# Antibody mutations against a Gemmiger 4Fe-4S dicluster domain-containing protein

Target, the 4Fe-4S dicluster domain-containing protein from Gemmiger (possibly one domain of it): MLANAPAHAYRGQCTYCGHCKPCVANLDISMINKFYDLATMQPEVPATVQSHYELLEKTASACIDCHACESRCPFGVKIAERMKKTAELFGC

Starting Fv, with heavy (HC) and light (LC) chains each numbered sequentially: VH: QITLKESGPTLVKPTQTLTLTCTFSGFSLDTSRRGLSWIRQPPGKALEWLASIHSRDNKVYNPSLKSRLTVTKDTSKNQVVLTMTNMDPVDTATYYCARTERTHLDYWGQGTLVTVSS VL: DIQMTQSPSSLSTSVGDRVTITCRASQDIQNTLAWYQQKPGKAPKLLIYDATKLQSGVASRFSGSGSGTDFTFTISSLQPEDVATYFCQQHIIFPWTFGQGTKLEIK

Predicted structure:
Amino acid sequence: MLANAPAHAYRGQCTYCGHCKPCVANLDISMINKFYDLATMQPEVPATVQSHYELLEKTASACIDCHACESRCPFGVKIAERMKKTAELFGC
Amino acid sequence: QITLKESGPTLVKPTQTLTLTCTFSGFSLDTSRRGLSWIRQPPGKALEWLASIHSRDNKVYNPSLKSRLTVTKDTSKNQVVLTMTNMDPVDTATYYCARTERTHLDYWGQGTLVTVSS
Amino acid sequence: DIQMTQSPSSLSTSVGDRVTITCRASQDIQNTLAWYQQKPGKAPKLLIYDATKLQSGVASRFSGSGSGTDFTFTISSLQPEDVATYFCQQHIIFPWTFGQGTKLEIK
Repeated sequence: MLANAPAHAYRGQCTYCGHCKPCVANLDISMINKFYDLATMQPEVPATVQSHYELLEKTASACIDCHACESRCPFGVKIAERMKKTAELFGC
Repeated sequence: QITLKESGPTLVKPTQTLTLTCTFSGFSLDTSRRGLSWIRQPPGKALEWLASIHSRDNKVYNPSLKSRLTVTKDTSKNQVVLTMTNMDPVDTATYYCARTERTHLDYWGQGTLVTVSS
Repeated sequence: DIQMTQSPSSLSTSVGDRVTITCRASQDIQNTLAWYQQKPGKAPKLLIYDATKLQSGVASRFSGSGSGTDFTFTISSLQPEDVATYFCQQHIIFPWTFGQGTKLEIK
């Protein structure tokens, strides 16, 4: 849905469109970004958000820092940096 | 100048654990987009990717061998160590380490032949 | 896992000839394919990555093309030193997988 939006309107913002697929490490980048965005709405990561994040098949710590996904992102998201921040935030 | 060199035993008995060390120079594994991979080639057969370790210390293993493999790195020594348990004669192969740049293998060591035999 | 199938399995041709080797992936790998040269008794050498990009220091007679599932490796004019086994590798998703190789010989 948002994948058809003008790229400049969402510069640097993940719209969860999935165009970054596939990840070499098989991360669901859209879902991971949703967890990050949800968790950062609060001063502390809610326990329920933490618990559900940890159930992901692949958490952000599985990112190999290759940046291949970024070439496919129409909105210029710094995905490798996002994965690093997410791993730091959730501990995995 | 980028170099990689594999070291370890050349003869291993069945059921034993193989430990191989890749010593490298001319680059850092802490650099973004960088990793180190282990690949083997049985005599006369296709290459098989085994495992990789990357700049953020994340490790990935070939699912067909996942229970038998461990990879670790020591960046202070410019070394990566591969451990493979429960060796069998079918594991006889030349073992290579190679630098991973993004997702491709741009520099390879000379390889070390490991023979698994009674 | 993504299966990589090469054709032909072996090839014998003359110095100066154009050589073409193909690689087929069992699913779409975009342009994420590498070609390696392995001379007898030696480690593989990366020639091409991302289907078409020549690795630094590699002779310009080597080239690659294709995308999706069908890829071609070409040597524009075969030289004596090109006797080797050539193989492709998908580098789009783990586990990375290799083609079985094409053995190139000179008549």

All structures and outcomes here are predictions rather than measurements, and real binding may differ.

## Step 1: HC H54L/R56Q

HC H54 rests against target I64. HC R56 forms a salt bridge with target D65, lies against K84 and hydrogen-bonds to the A80 backbone. With both replaced, predicted binding is much weaker. No reliable pose emerges, but glutamine cannot keep the salt bridge, a plausible part of the cost.

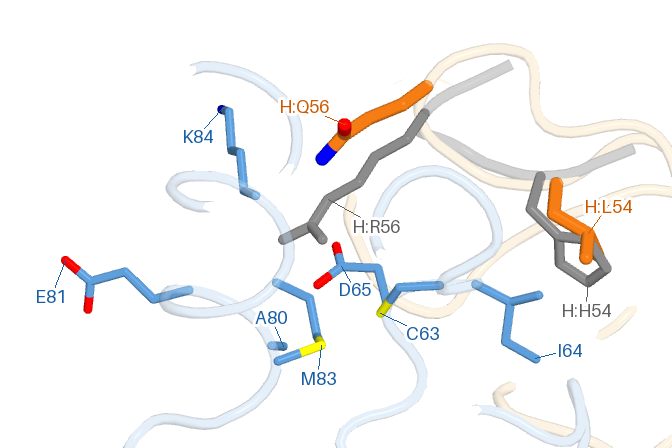
HC H54L/R56Q near target I64, D65, A80 and K84, with old side chains gray, new ones orange and target residues blue. Here and below, any dashes link polar atoms that lie close in one sampled model; the text follows the consensus of the predictions, so the two can differ.

## Step 2: HC R56G/N58V

The arginine now goes together with HC N58, which touches target I64 and hydrogen-bonds to the A62 and C63 backbone. This pair is predicted to bind far more weakly than the start. The antibody docks differently, with HC V58 against target V24, A25 and I64 and no lasting contact from the glycine. The lost polar bonds probably help set the orientation.

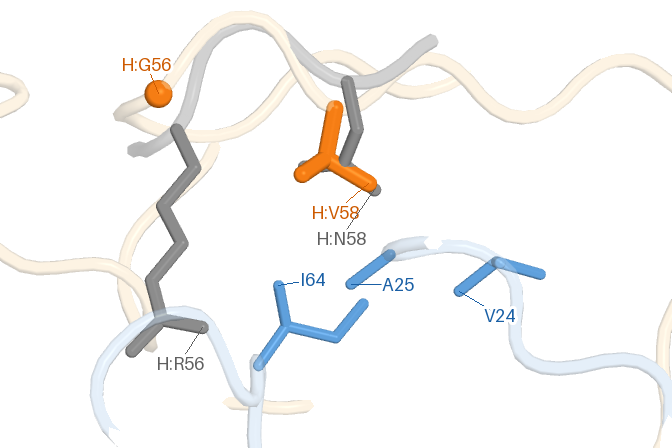
HC R56G/N58V with target V24, A25 and I64, the old binder overlaid on the new pose.

## Step 3: HC S32H/R33L/R102L

HC S32 hydrogen-bonds to target D65 and H67. HC R33 pairs backbones with D65 and touches C66 and H67, while HC R102 only grazes I64 and C66. Predicted binding is much weaker after the three mutations. The complex is too uncertain to show why, and the start remains the best design so far.

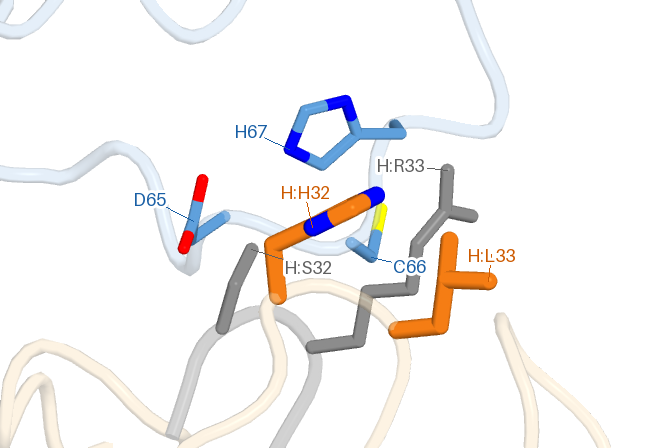
HC S32H/R33L with target D65, C66 and H67.

## Step 4: HC N58S/V60F

HC N58 bonds to the backbone of target A62 and C63, whereas HC V60 has no stable partner. The variant is predicted to bind more tightly, and both mutations are carried forward. Serine keeps the C63 bond, and the phenylalanine covers target A25, A62 and I64. Burying this nonpolar patch may outweigh the losses: the HC S55 bond to D65 and the LC F94 contacts with A25 and I64.

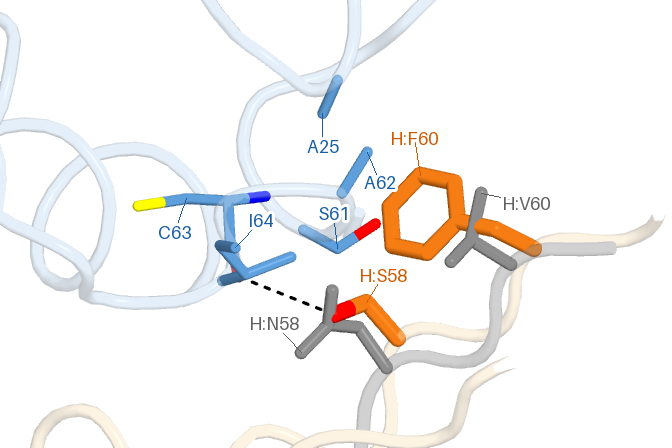
HC N58S/V60F beside target A25, A62, C63 and I64.

## Step 5: HC R33H/S58K

HC R33 runs along target D65, C66 and H67, and HC S58 meets A62 and C63. Changing both makes predicted binding much weaker. Histidine hardly reaches the target, lysine bonds to the target S61 backbone instead, and HC R56 loses A80 and K84. The grip around D65 seems to loosen from both sides.

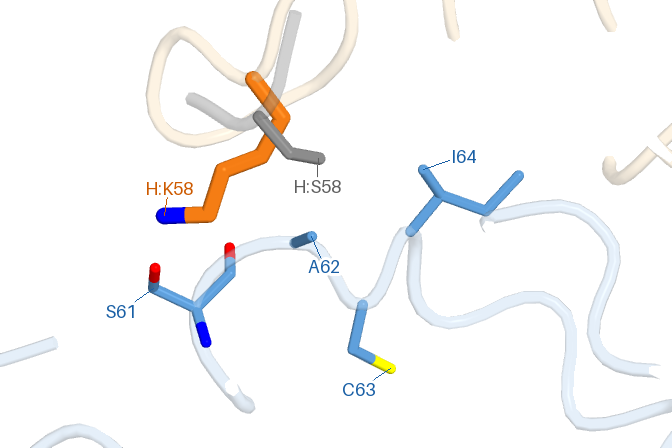
HC S58K with target S61 through I64.

## Step 6: HC R33G/R34M/T103L

HC R33 contacts target D65 through H67, HC R34 holds nothing on the target, and HC T103 touches V24 and C66. Predicted binding is stronger, making this the best design so far. Glycine bonds to D65 through its backbone, leucine meets V24 and C66, and HC R102 now reaches H67. Leucine plausibly suits that hydrophobic surface better than threonine, though no single mutation can take the credit.

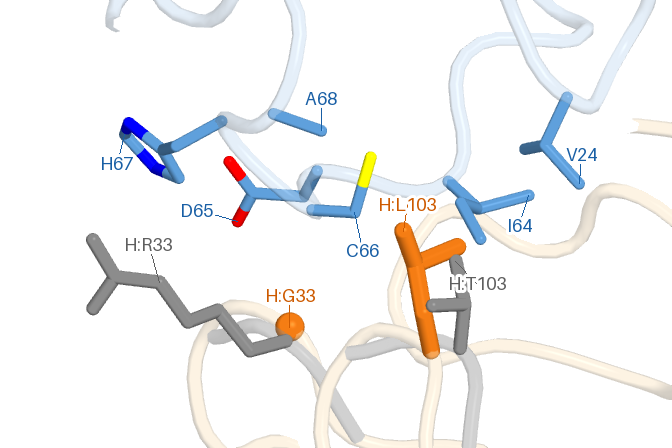
HC R33G/T103L with target V24, D65, C66 and H67.

## Step 7: HC R56K/F60Y and LC I93V

HC R56 engages target D65, A80 and K84, HC F60 covers the nonpolar patch, and LC I93 touches target N26. These conservative mutations give much weaker predicted binding. Lysine keeps only the salt bridge, tyrosine retains A25 and I64 while bonding to the A62 backbone, and valine makes glancing contacts. Charge alone may not replace arginine's broad guanidinium group, although the other mutations could contribute.

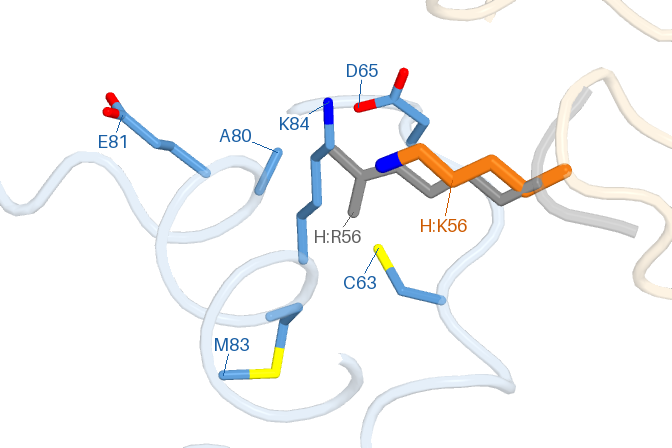
HC R56K near target D65, A80 and K84.

## Step 8: LC F94M/W96F

LC F94 and LC W96 both press against target V24, and the former also pairs backbones with it. The mutant is predicted to bind much more weakly. LC F96 still reaches V24, but methionine disengages, and the heavy chain loses contacts with target D65 and C66. The original rings may therefore help seat both chains.

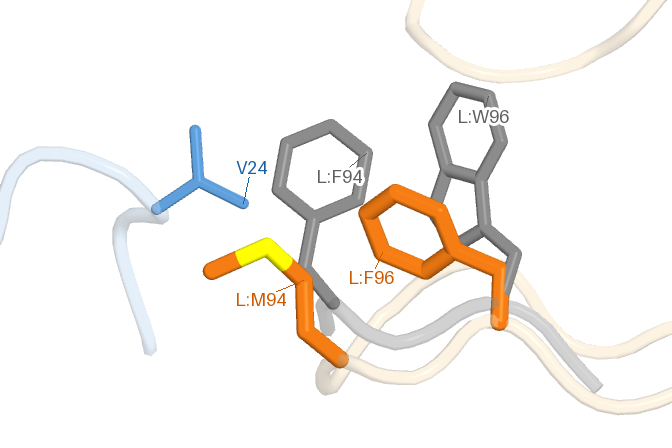
LC F94M/W96F with target V24, the old binder overlaid on the new pose.

## Step 9: HC T100I and LC T32N

Neither threonine makes sustained contact with the target. The new design is predicted to bind more tightly, and both mutations stay. The new residues also lack target partners. LC F94 regains target I64, and HC G33 loses one hydrogen bond to D65, though their backbones are paired. These contacts do not clearly explain the gain; an indirect effect on loop shape is possible.

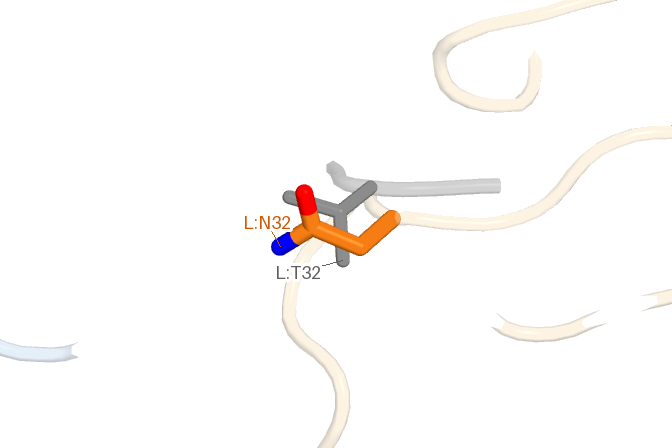
LC T32N, with no target residue near enough to draw.

## Step 10: HC S58N/L103T

Two starting residues return, replacing HC S58 at target A62 and C63 and HC L103 at V24 and C66. Predicted binding is weaker than for the best design so far. Asparagine bonds to the target backbone at S61, A62 and C63, and threonine keeps leucine's partners. The extra hydrogen bonds apparently fail to compensate, perhaps because less nonpolar surface is buried.

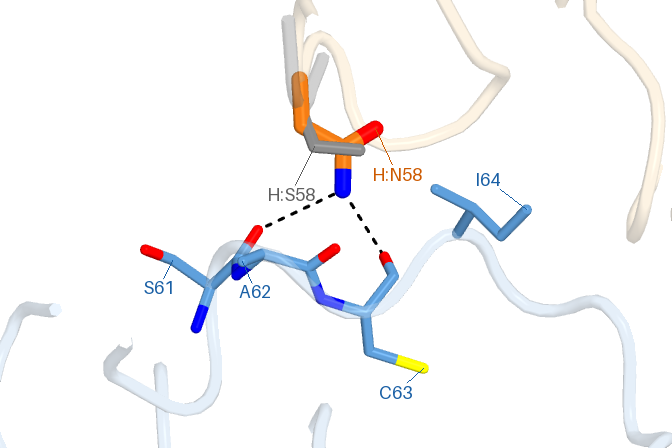
HC S58N with target S61 through I64.

## Step 11: HC S32Y and LC F94S

HC S32 hydrogen-bonds to target D65, while LC F94 holds V24 and I64. The result is far weaker predicted binding. Tyrosine leans on D65, LC S94 lets go, and the pose shifts, bringing LC Q30 to target R72 and separating HC R56 from D65 and A80. Added bulk on one side or a missing ring on the other could each displace the antibody.

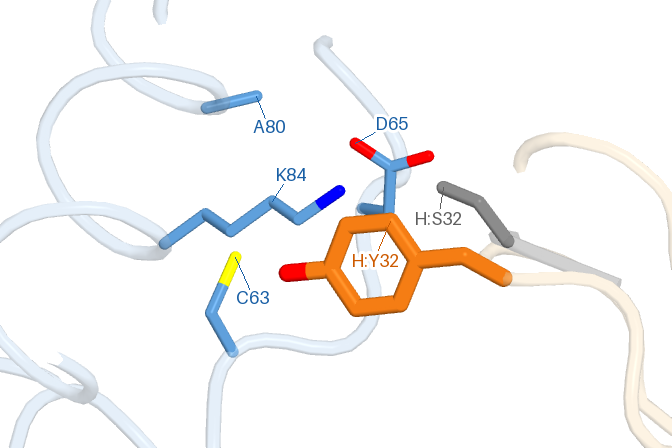
HC S32Y with target C63, D65, A80 and K84, the old binder overlaid on the new pose.

## Step 12: HC S32D/S55G/F60M

HC S32 bonds to target D65, HC S55 skims I64 and D65, and HC F60 spans A25, A62 and I64. This combination is predicted to bind more weakly. Aspartate bonds to target H67 but puts a negative charge beside D65, glycine has no stable contact, and methionine retains only A62. Repulsion and poorer coverage of the patch are both likely costs.

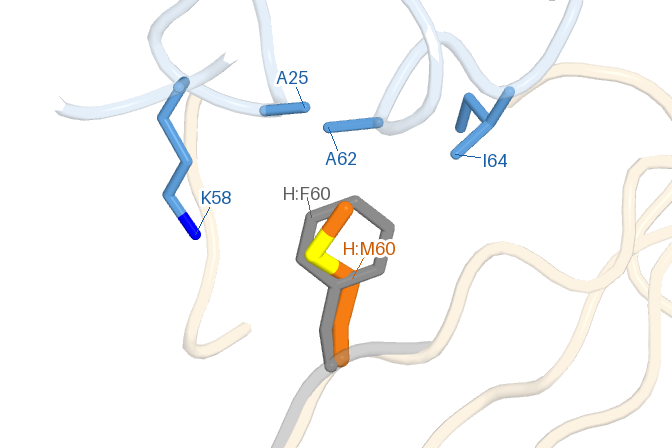
HC F60M with target A25, K58, A62 and I64.

## Step 13: HC H54I/F60Y

The rings of HC H54 and HC F60 both lie against target I64. Replacing them leaves predicted binding much weaker, with no dependable pose to interpret. Both variants with an aliphatic residue at HC 54 end this way, hinting that histidine matters, but neither changes it alone.

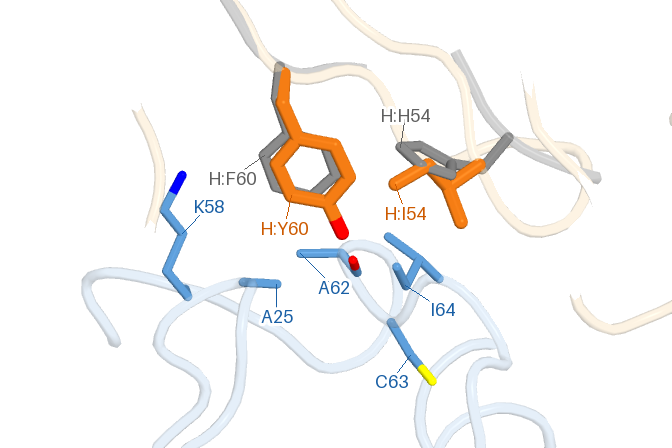
HC H54I/F60Y overlaid on the earlier design's pose, with target A25, A62 and I64.

## Step 14: HC S32A/G33L/F60M

HC S32 and HC G33 each hydrogen-bond to target D65, and HC F60 sits over A25, A62 and I64. Here predicted binding is weaker. Alanine loses the hydroxyl bond and methionine misses A62. Leucine keeps the backbone pairing and touches target C66 and H67, but HC R102 loses both, so those contacts look like an exchange with little gain.

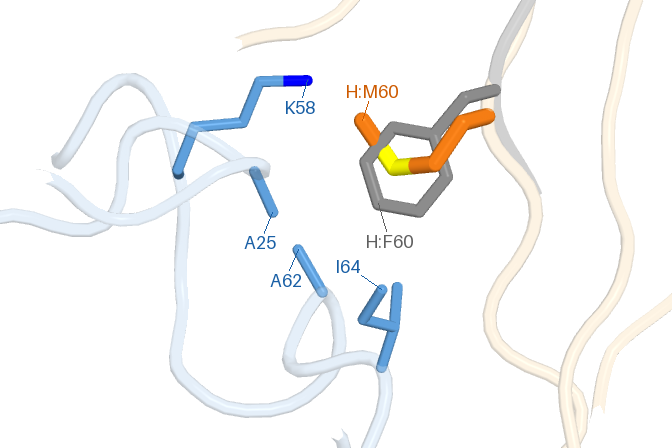
HC F60M beside target A25, A62 and I64.

## Step 15: HC F60N/L103V

HC F60 covers the patch around target I64, and HC L103 bridges V24 and C66. With smaller residues at both sites, the antibody is predicted to bind more weakly. Valine keeps both partners, while asparagine only brushes the patch. A short polar side chain is probably a poor match for that surface.

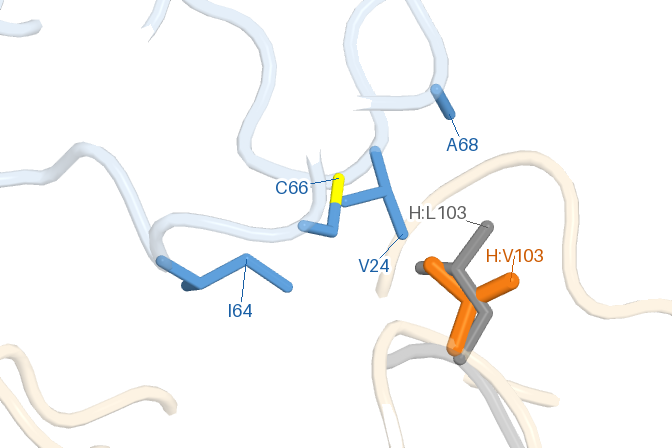
HC L103V with target V24, I64, C66 and A68.

## Step 16: HC S32K/G33K and LC W96I

HC S32 and HC G33 bond to target D65, and LC W96 touches V24. Predicted binding becomes much weaker. Neither lysine forms a salt bridge with D65, the original hydrogen bonds disappear, and isoleucine falls short of V24. Positive charge near an aspartate seems of little use without suitable geometry, and losing the tryptophan may add to the cost.

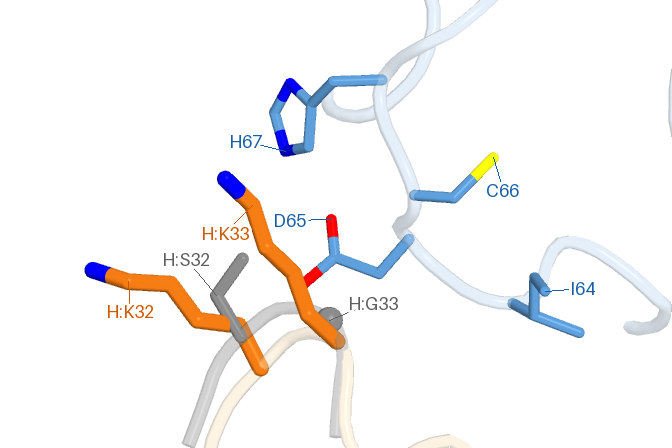
HC S32K/G33K with target I64 through H67.

## Step 17: HC R56E/F60Q/L103T

HC R56 supplies the salt bridge to target D65, HC F60 covers A25, A62 and I64, and HC L103 meets V24 and C66. The triple mutant is predicted to bind far more weakly. Glutamate touches target K84 but sits close to D65, presumably repelling it. Glutamine trades the ring's packing for a bond to the A62 backbone, while threonine keeps leucine's partners.

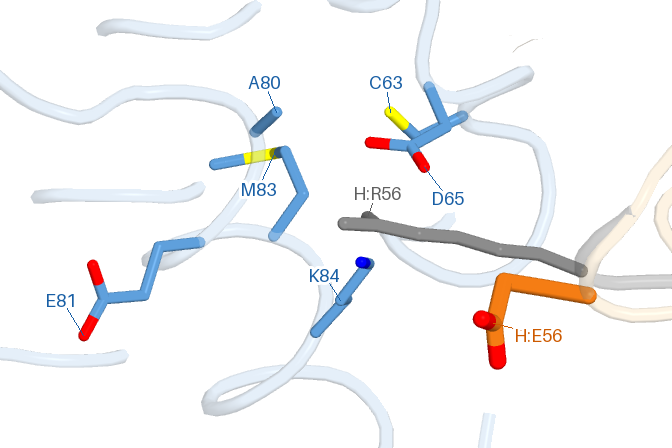
HC R56E near target D65, A80 and K84.

## The final design

The best design overall comes from step 9 and carries HC R33G/R34M/N58S/V60F/T100I/T103L and LC T32N. Its interface is confidently modelled, and it is predicted to bind much more tightly than the start.

Final sequence: VH: QITLKESGPTLVKPTQTLTLTCTFSGFSLDTSGMGLSWIRQPPGKALEWLASIHSRDSKFYNPSLKSRLTVTKDTSKNQVVLTMTNMDPVDTATYYCARIERLHLDYWGQGTLVTVSS VL: DIQMTQSPSSLSTSVGDRVTITCRASQDIQNNLAWYQQKPGKAPKLLIYDATKLQSGVASRFSGSGSGTDFTFTISSLQPEDVATYFCQQHIIFPWTFGQGTKLEIK

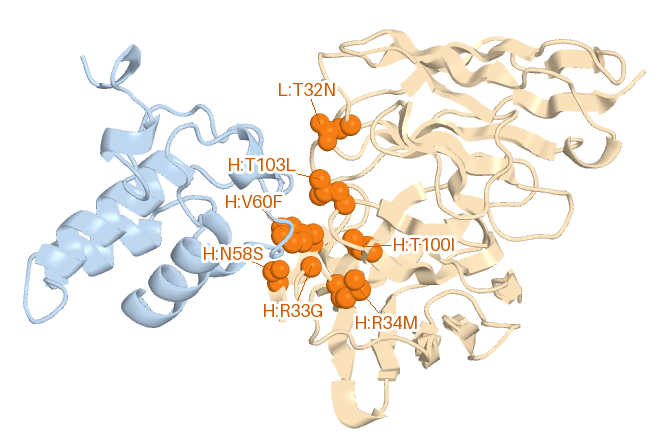
The final complex, with the target pale blue, the binder pale orange and side chains that differ from the start as orange spheres.

## What this target wants from a binder

The predictions favor polar bonds around target D65 beside hydrophobic cover for V24, A25 and I64. Because every step combines mutations, individual preferences are inferences.

Around target D65, they favor arginine at HC 56, which also reaches A80 and K84, a small hydrogen-bonding serine at HC 32, and a backbone bond from HC 33, where glycine suffices. Serine at HC 58 holds the neighboring C63 backbone.

On the nonpolar surface, they favor phenylalanine at HC 60 and histidine at HC 54 against target I64, with leucine at HC 103, phenylalanine at LC 94 and tryptophan at LC 96 around V24.

The predictions argue against acidic residues near target D65, bulky ones at HC 32, polar or flexible replacements for HC F60, and giving up HC R56 or the light-chain aromatic pair.